The target is a deoxynucleoside kinase domain-containing protein from Micrococcales.

Target sequence: MGAGATTVSNVILRRWDADPLLEDQIETNNPFFKDAQTDPERWAFSSQAHFLAASVERHARLRALLETTETDFVVEDRTPFEHHGAYVLSAYRLGHLSEREYELLTKLAREIEKQYLIPDLLVYREMTDEQLVERVLTRGRDGESADHGRLSSIHEAFEAFADKWDRSPLTRVPADLDVLDPDGEETLVHSLSTVLGSPKR

Starting nanobody, numbered sequentially along the chain: EVQLVESGGGLVQAGGSLGLSCSASGLTFSLYVMGWYRQAPGKQREFVARILGIRFTKYADTVKGRFTISRDNAKNTVYLQMNSLKPEDTAVYYCSSLRPGEPEYWGQGTLVTVSS

Co-folded model of the target and the binder:
Amino acid sequence: MGAGATTVSNVILRRWDADPLLEDQIETNNPFFKDAQTDPERWAFSSQAHFLAASVERHARLRALLETTETDFVVEDRTPFEHHGAYVLSAYRLGHLSEREYELLTKLAREIEKQYLIPDLLVYREMTDEQLVERVLTRGRDGESADHGRLSSIHEAFEAFADKWDRSPLTRVPADLDVLDPDGEETLVHSLSTVLGSPKR
Amino acid sequence: EVQLVESGGGLVQAGGSLGLSCSASGLTFSLYVMGWYRQAPGKQREFVARILGIRFTKYADTVKGRFTISRDNAKNTVYLQMNSLKPEDTAVYYCSSLRPGEPEYWGQGTLVTVSS
């Protein structure tokens, strides 16, 4: 669901002095995720509530890491703000959440987000709907849907989240930049260097 | 339309302290990387300090430990606290703002003179 974020995060971790806070098990650790893929009207609320709670736990780990790290910064592959701003919004737009369920999750997110540190830089990897579908299919995650309608809805919600983001600087990585290609990696590094400073490597 | 206005420059004795500020208008301040540069007579403009977001700061080696950059997004203002000043710190100090994908904006500068 965080399309392309891991690849960009790995470039930053290789090229700059940074510690990771990566969450590649968030779907696996959500007991409602698979159920929400097959019966979303029944399980989307529970799944989204679990993701919000997991974000609180992850943020506590972020705070602990920031207290002990000796690196220049910490790289997260997800922001806690995207759970409500993109995933909950998408589920609501798809009709998987009732109005009251959406309002409750919005209230919870608003209160929880008051406690969060605002990221110093948000790096948003753009993707087309076609690229997102292709990555889901090649990735083969258990229980993950390749439904174009759902993927298009979440993609639109992420674009809206990025467009509305006004809490800190945001840089966009274009959908057509192949970050796995060495020339594409150097293009990304050059772009990020204007805000992060010269890479270490 | 974007305007950056520095203030706080002046004459100070070596070993002293001086605080600079830069007020920004015509932009959504929180979206910008804010920075300070300086230019001594006959020299190229050089990087002094930069702040990304609220917490991520970078400093030139020549000022590290003596200068502190900070920002107040509610006041659209970035600050440079300069301590333990040396005659070598004499320069015109410029405020800058940068948003990825946009040109960098610059203030008019404020003169800092450090006497021995």

The structures and binding effects described here are computational predictions, not measurements.

What happens with Lys58→Leu, which replaces a CDR2 lysine that forms a salt bridge with the target's Asp72?

Predicted binding is greatly improved, and this variant becomes the parent sequence. The leucine lies against Leu196 in a target helix. The Asp72 salt bridge is gone, the binder's Arg55 loses its salt bridge and packing with target Asp120, and the binder's Leu52 leaves target Pro169. Burying nonpolar surface here is probably worth more than the charge pairs, which compete with water.

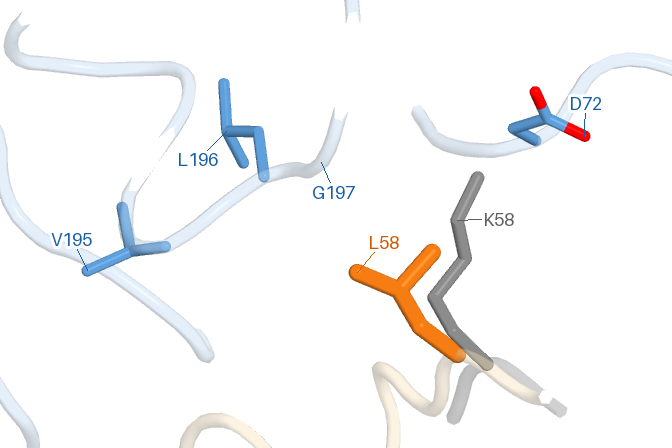
Lys58→Leu near target Asp72, Val195 and Leu196, with the old side chain in gray, the new one in orange and the target's residues in blue. The close-ups each come from a single predicted structure, whose polar contacts are dashed; only those that persist from model to model count as bonds in the text.

The backbone of Gly53, in CDR2, hydrogen bonds to the backbone of Asp120 in a target loop. What does Gly53→Ser do?

It sharply reduces predicted binding. Serine touches Asp120 and makes its own hydrogen bond to it, but the binder's Ile54 and Arg55 lose their backbone hydrogen bonds to that residue, and Leu52 loses its contact too. Even a small side chain seems to disturb the close approach that glycine allows.

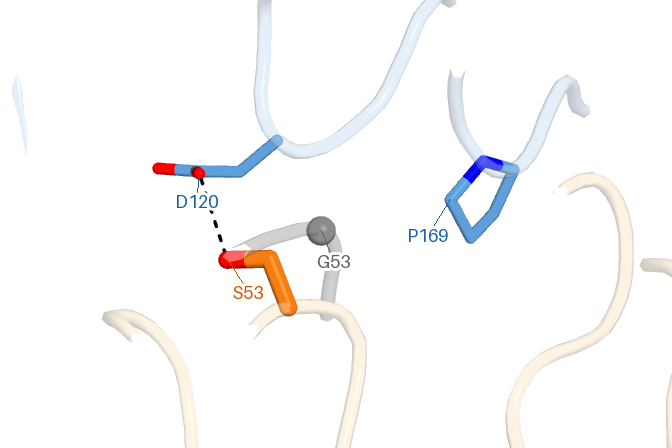
Gly53→Ser with target Asp120 and Pro169.

How does the design fare with Leu52→Tyr, where the CDR2 leucine rests against target Asp120, Leu121 and Val195?

Predicted binding is greatly reduced. The variant cannot be placed reliably on the target, so there are no new contacts to interpret. One plausible reason is that a rigid aromatic ring needs more room than this spot between a target loop and helix provides.

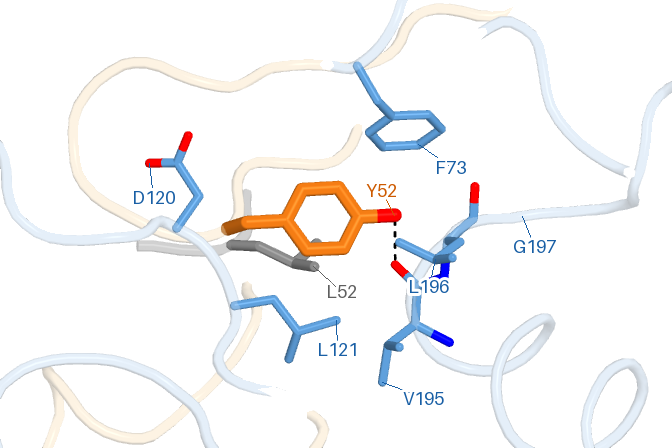
Leu52→Tyr among target Phe73, Asp120, Leu121, Val195 and Leu196.

And Leu52→His, which offers a smaller, polar ring to the same three target residues?

Here too, predicted binding is much reduced, and the binding arrangement is uncertain. Histidine may still be too wide, and its nitrogens would have few hydrogen-bond partners beside the side chains of target Leu121 and Val195.

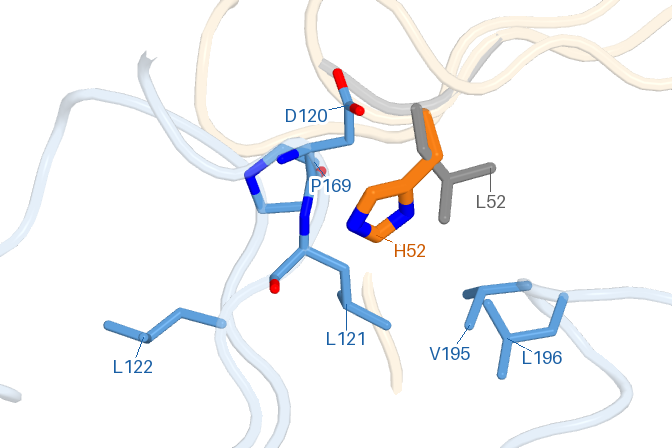
Leu52→His laid onto the parent's pose, near target Asp120, Leu121, Pro169 and Val195.

The binder's Leu58 sits against target Leu196. What is the effect of shortening it with Leu58→Val?

Predicted binding is reduced, so leucine stays. Valine only grazes target Val195 and Leu196. It is nonpolar like leucine but one carbon shorter, and it apparently lacks the reach to make full contact with the helix.

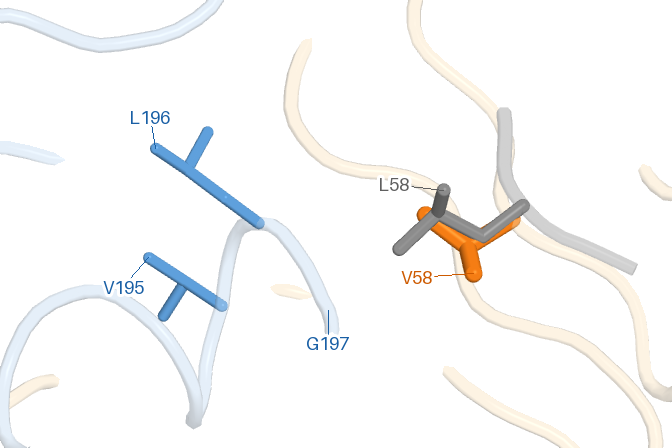
Leu58→Val with target Val195, Leu196 and Gly197.

What comes of Leu52→Arg, which puts a positive charge where the binder's leucine meets target Asp120, Leu121 and Val195?

The result is a large reduction in predicted binding, with no dependable model of the complex. A nearby aspartate might look like a partner for arginine, but the long, charged side chain probably fits poorly in a confined and partly nonpolar space.

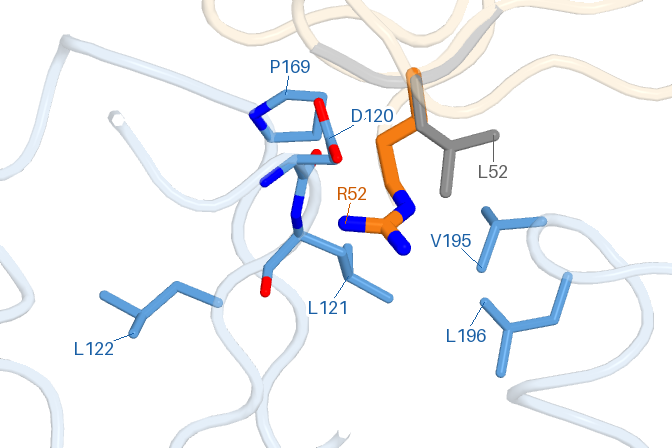
Leu52→Arg laid onto the parent's pose, near target Asp120, Leu121, Pro169 and Val195.

Over in CDR1, Leu31 touches Asp166 in another target loop. How does Leu31→Val turn out?

Predicted binding is improved, and the change joins Leu58 in the parent sequence. Valine keeps the contact with Asp166 and adds one with target Ser168. Its compact shape may settle closer to this polar loop, with less greasy surface left exposed to water.

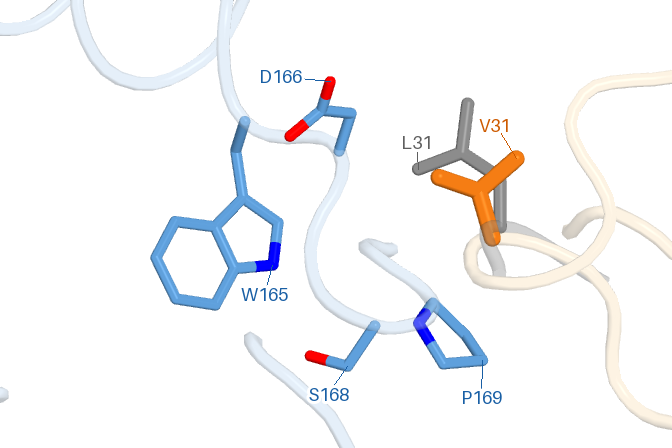
Leu31→Val beside target Trp165, Asp166, Ser168 and Pro169.

Ile54 in CDR2 hydrogen bonds to target Asp120 through its backbone. What follows from Ile54→Gln?

This round leaves predicted binding essentially unchanged, and the change is not kept. Glutamine makes the same backbone hydrogen bond, while the binder's Arg55 regains packing against Asp120. Since the main chain supplies the contact at position 54, swapping a nonpolar side chain for a polar one seems to matter little.

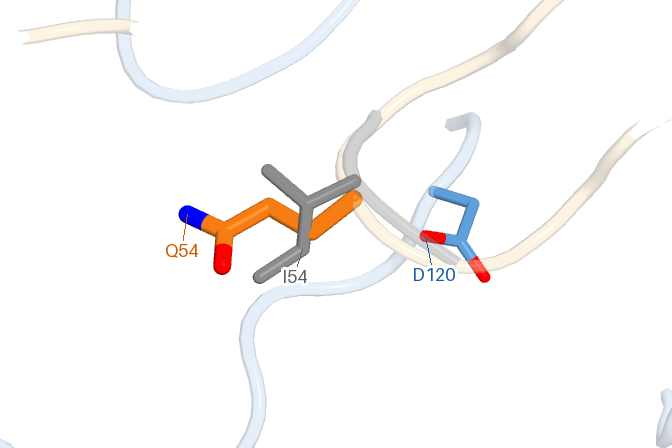
Ile54→Gln with target Asp120.

What about Tyr32→Phe, which removes the hydroxyl from a CDR1 residue that only brushes target Pro169?

Predicted binding is about the same, and the parent sequence keeps tyrosine. Phenylalanine has equally faint contact with Pro169, which suggests that the hydroxyl contributes little to the interface.

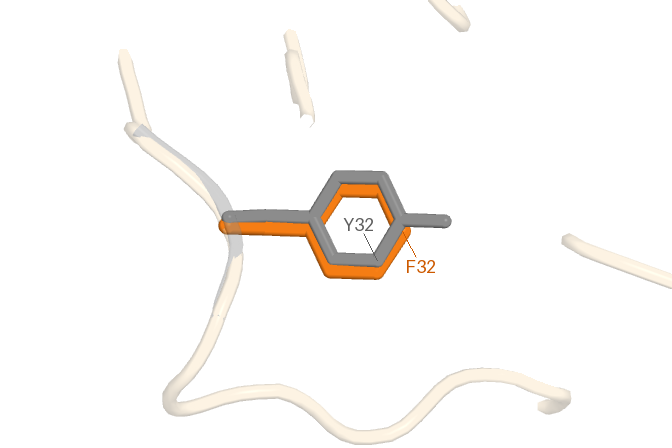
Tyr32→Phe, with no target residue close enough to be drawn.

Arg50, at the start of CDR2, leans on target Val195. Where does Arg50→Tyr lead?

It leads to greatly reduced predicted binding. Tyrosine keeps the Val195 contact and hydrogen bonds to the backbone of target Val195 and Gly197, and the binder's Leu52 picks up target Pro169. However, the binder's Gly53 loses its backbone bond with target Asp120, and Leu58 comes away from target Leu196. The ring probably shifts CDR2, gaining new bonds at the expense of more valuable contacts.

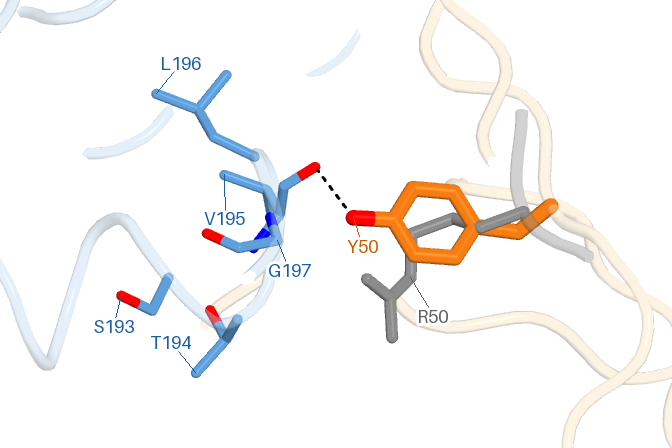
Arg50→Tyr beside target Thr194, Val195, Leu196 and Gly197.

How does Leu58→Phe compare, with an aromatic ring replacing the binder leucine that contacts target Leu196?

Predicted binding is strongly reduced. Phenylalanine still reaches Leu196, and the binder's Pro100 gains contact with target Val195, but the binder's Phe56 loses Leu196 and its Arg50 loses Val195. The ring appears to crowd its neighbors off the helix. Together with the valine result, this suggests that position 58 needs a nonpolar group of about leucine's size.

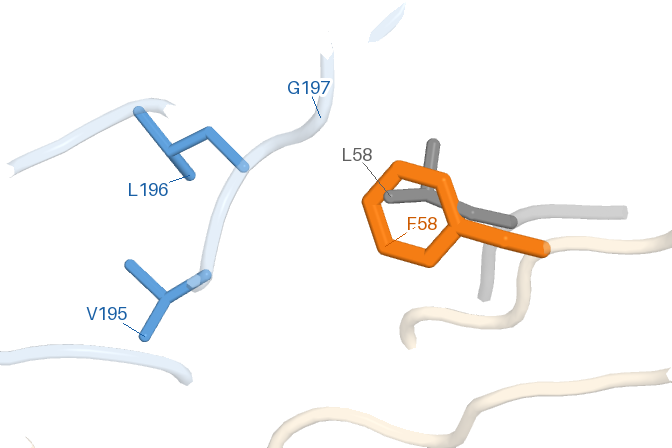
Leu58→Phe with target Val195, Leu196 and Gly197.

What does Tyr32→Trp bring, enlarging the CDR1 ring that lightly touches target Pro169?

Predicted binding is reduced. Tryptophan makes no more of Pro169 than tyrosine does, and the only gain is packing between the binder's Arg55 and target Asp120. The contacts do not explain the loss, though the double ring may sit less comfortably within the nanobody than either single ring.

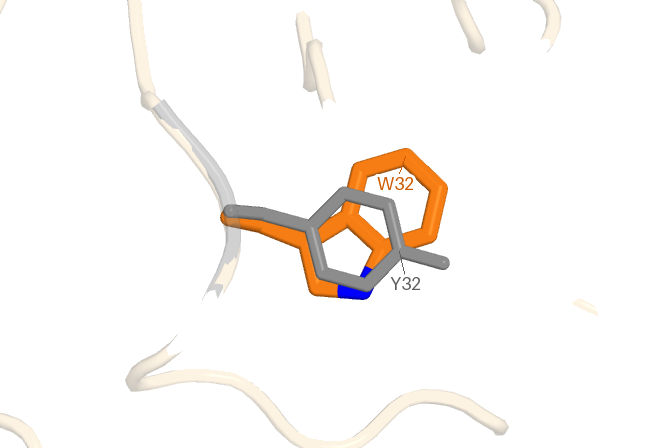
Tyr32→Trp, with no target residue near enough to be shown.

What happens when Leu52→Phe presents a purely nonpolar ring to target Asp120, Leu121 and Val195 in place of the binder's leucine?

A steep reduction in predicted binding follows, and no trustworthy placement emerges. Phenylalanine has no charge or polar group, so polarity alone cannot account for the results at this position. Bulk is the likelier common cause.

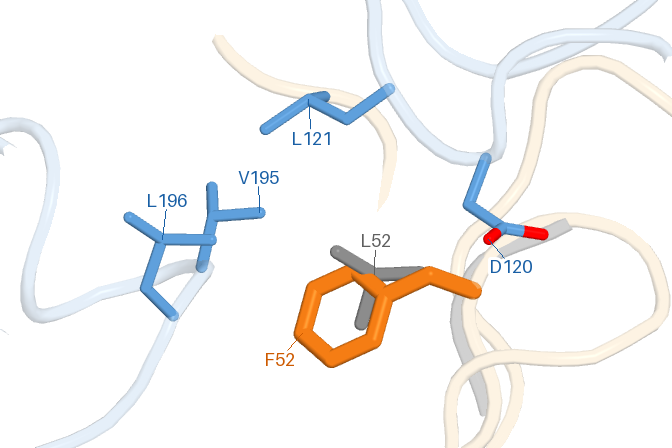
Leu52→Phe among target Asp120, Leu121, Val195 and Leu196.

How does Leu52→Tyr behave now that the parent sequence carries Val31, with the binder's Leu52 still against target Asp120, Leu121 and Val195?

As before, predicted binding is greatly reduced and the complex cannot be modelled with confidence. The change in CDR1 does not seem to make any extra room at position 52.

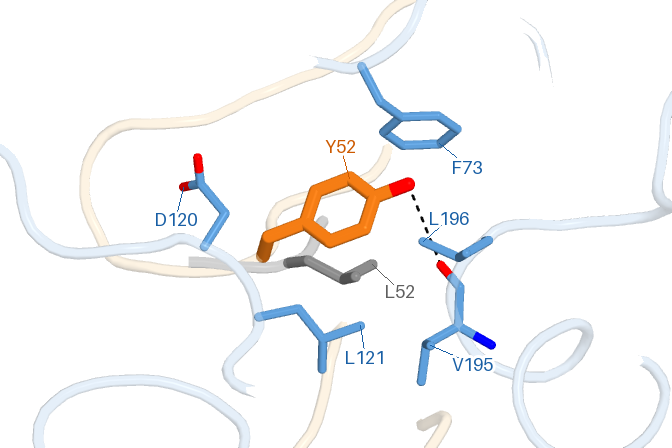
Leu52→Tyr in the Val31 background, with target Phe73, Asp120, Leu121, Val195 and Leu196.

And what of Leu52→Val, which trims the binder side chain facing those same target residues, Asp120, Leu121 and Val195?

Predicted binding is improved, and Val52 is carried forward with Val31 and Leu58. Valine contacts only target Val195, and the binder's Arg50 no longer rests on that residue, so added contact does not explain the gain. A smaller side chain may relieve crowding and let CDR2 sit more easily, which would also fit the losses with tyrosine, histidine, arginine and phenylalanine.

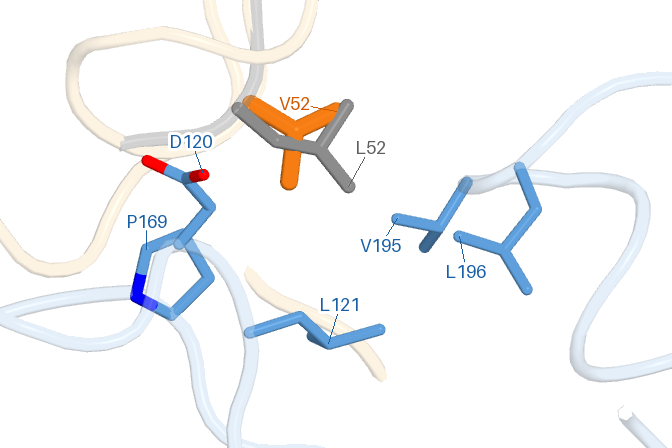
Leu52→Val near target Asp120, Leu121, Pro169 and Val195.

In the parent sequence, Leu98 of CDR3 makes only glancing contact with Thr194 in the target helix. What does Leu98→Lys do there?

It reduces predicted binding and is set aside. Lysine hydrogen bonds to the backbone of Thr194, and the binder's Pro100 gains contacts with target Pro169 and Val195. These gains leave the outcome unexplained, although one hydrogen bond may not repay the cost of restraining a flexible, charged side chain and partly removing it from water.

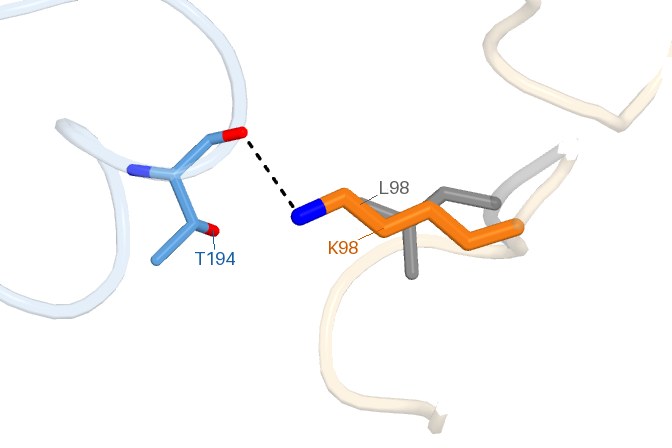
Leu98→Lys with target Thr194.

What is the outcome of Gly53→Arg, at the CDR2 glycine whose backbone pairs with that of target Asp120?

Predicted binding is reduced by a wide margin, and the nanobody adopts a different pose. Arginine now lies against target Leu66 and Asp72, hydrogen bonding to the backbone of Leu66, while its own backbone bonds to Asp72. As with serine, the likely reason is that the original fit against Asp120 leaves little room for a side chain.

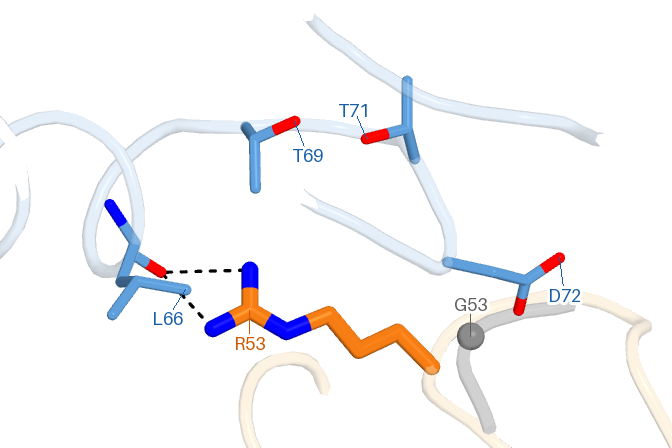
Gly53→Arg with the old binder laid onto the new pose, near target Leu66, Thr69, Thr71 and Asp72.

Ser30 in CDR1 hydrogen bonds to the backbone of target Asp166 and touches target Arg167. How does Ser30→Asp fare?

Predicted binding is effectively unchanged, so serine stays. Aspartate keeps the Arg167 contact without forming a salt bridge, and the hydrogen bond to Asp166 disappears. That bond may be worth little, or a general attraction to the arginine may offset its loss.

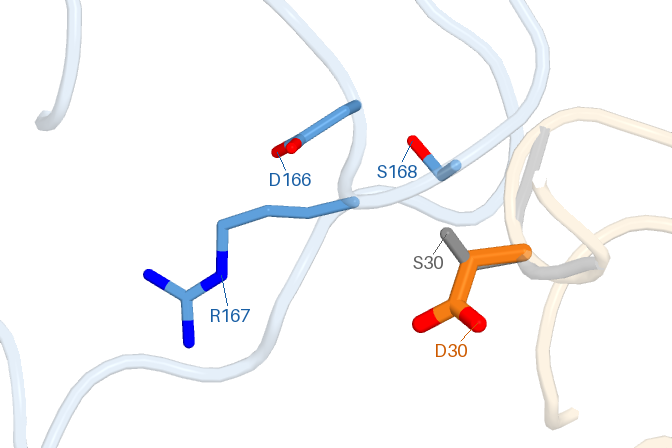
Ser30→Asp beside target Asp166, Arg167 and Ser168.

Which design comes out best overall?

It is the nanobody carrying Leu31→Val/Leu52→Val/Lys58→Leu. Its predicted binding is greatly improved over the starting design, and its interface is modelled with confidence.

Final sequence: EVQLVESGGGLVQAGGSLGLSCSASGLTFSVYVMGWYRQAPGKQREFVARIVGIRFTLYADTVKGRFTISRDNAKNTVYLQMNSLKPEDTAVYYCSSLRPGEPEYWGQGTLVTVSS

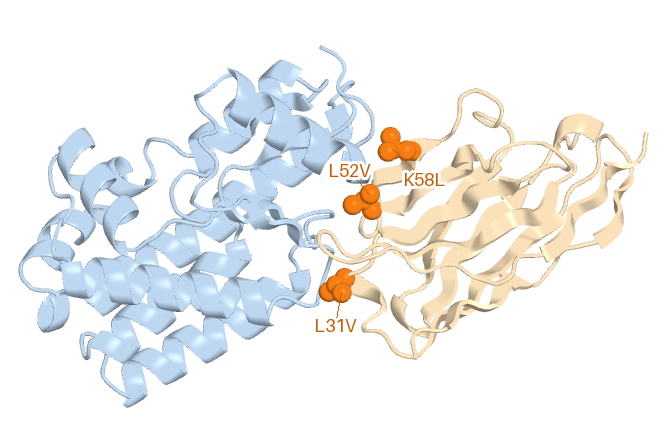
The whole final complex, with the target in pale blue, the binder in pale orange and the side chains that differ from the start as orange spheres.

What does this target want from a binder?

The predictions favor a CDR2 that lies close against the target's Asp120 loop. The binder's Gly53, Ile54 and Arg55 all hydrogen bond to Asp120 through their backbones. Position 53 does best as glycine, whereas position 54 accepts isoleucine or glutamine. In the final model, Arg55 also has its salt bridge with Asp120 again and bonds to the backbone of target Ile118.

Beside this polar anchor, the predictions favor nonpolar side chains of the appropriate size on the target's Val195 and Leu196. On the binder, that means a small valine at 52 and a leucine at 58, where valine seems too short and phenylalanine too bulky. The binder's Phe56 covers target Phe73, Asp120 and Leu196, its Val33 meets Pro169 and Val195, and its Pro100 touches Thr171, though none of these three was varied. Against the target loop from Asp166 to Pro169, compact valine is preferred to leucine at binder position 31, while 30 tolerates serine or aspartate and 32 tolerates tyrosine or phenylalanine.

The binder changes to avoid, by these predictions, are rings or arginine at 52, a side chain at 53, tyrosine at 50, tryptophan at 32 and lysine at 98. An extra hydrogen bond does not make up for a disturbed fit in these models, which favor keeping the CDR2 backbone on target Asp120 and the binder's Leu58 on target Leu196.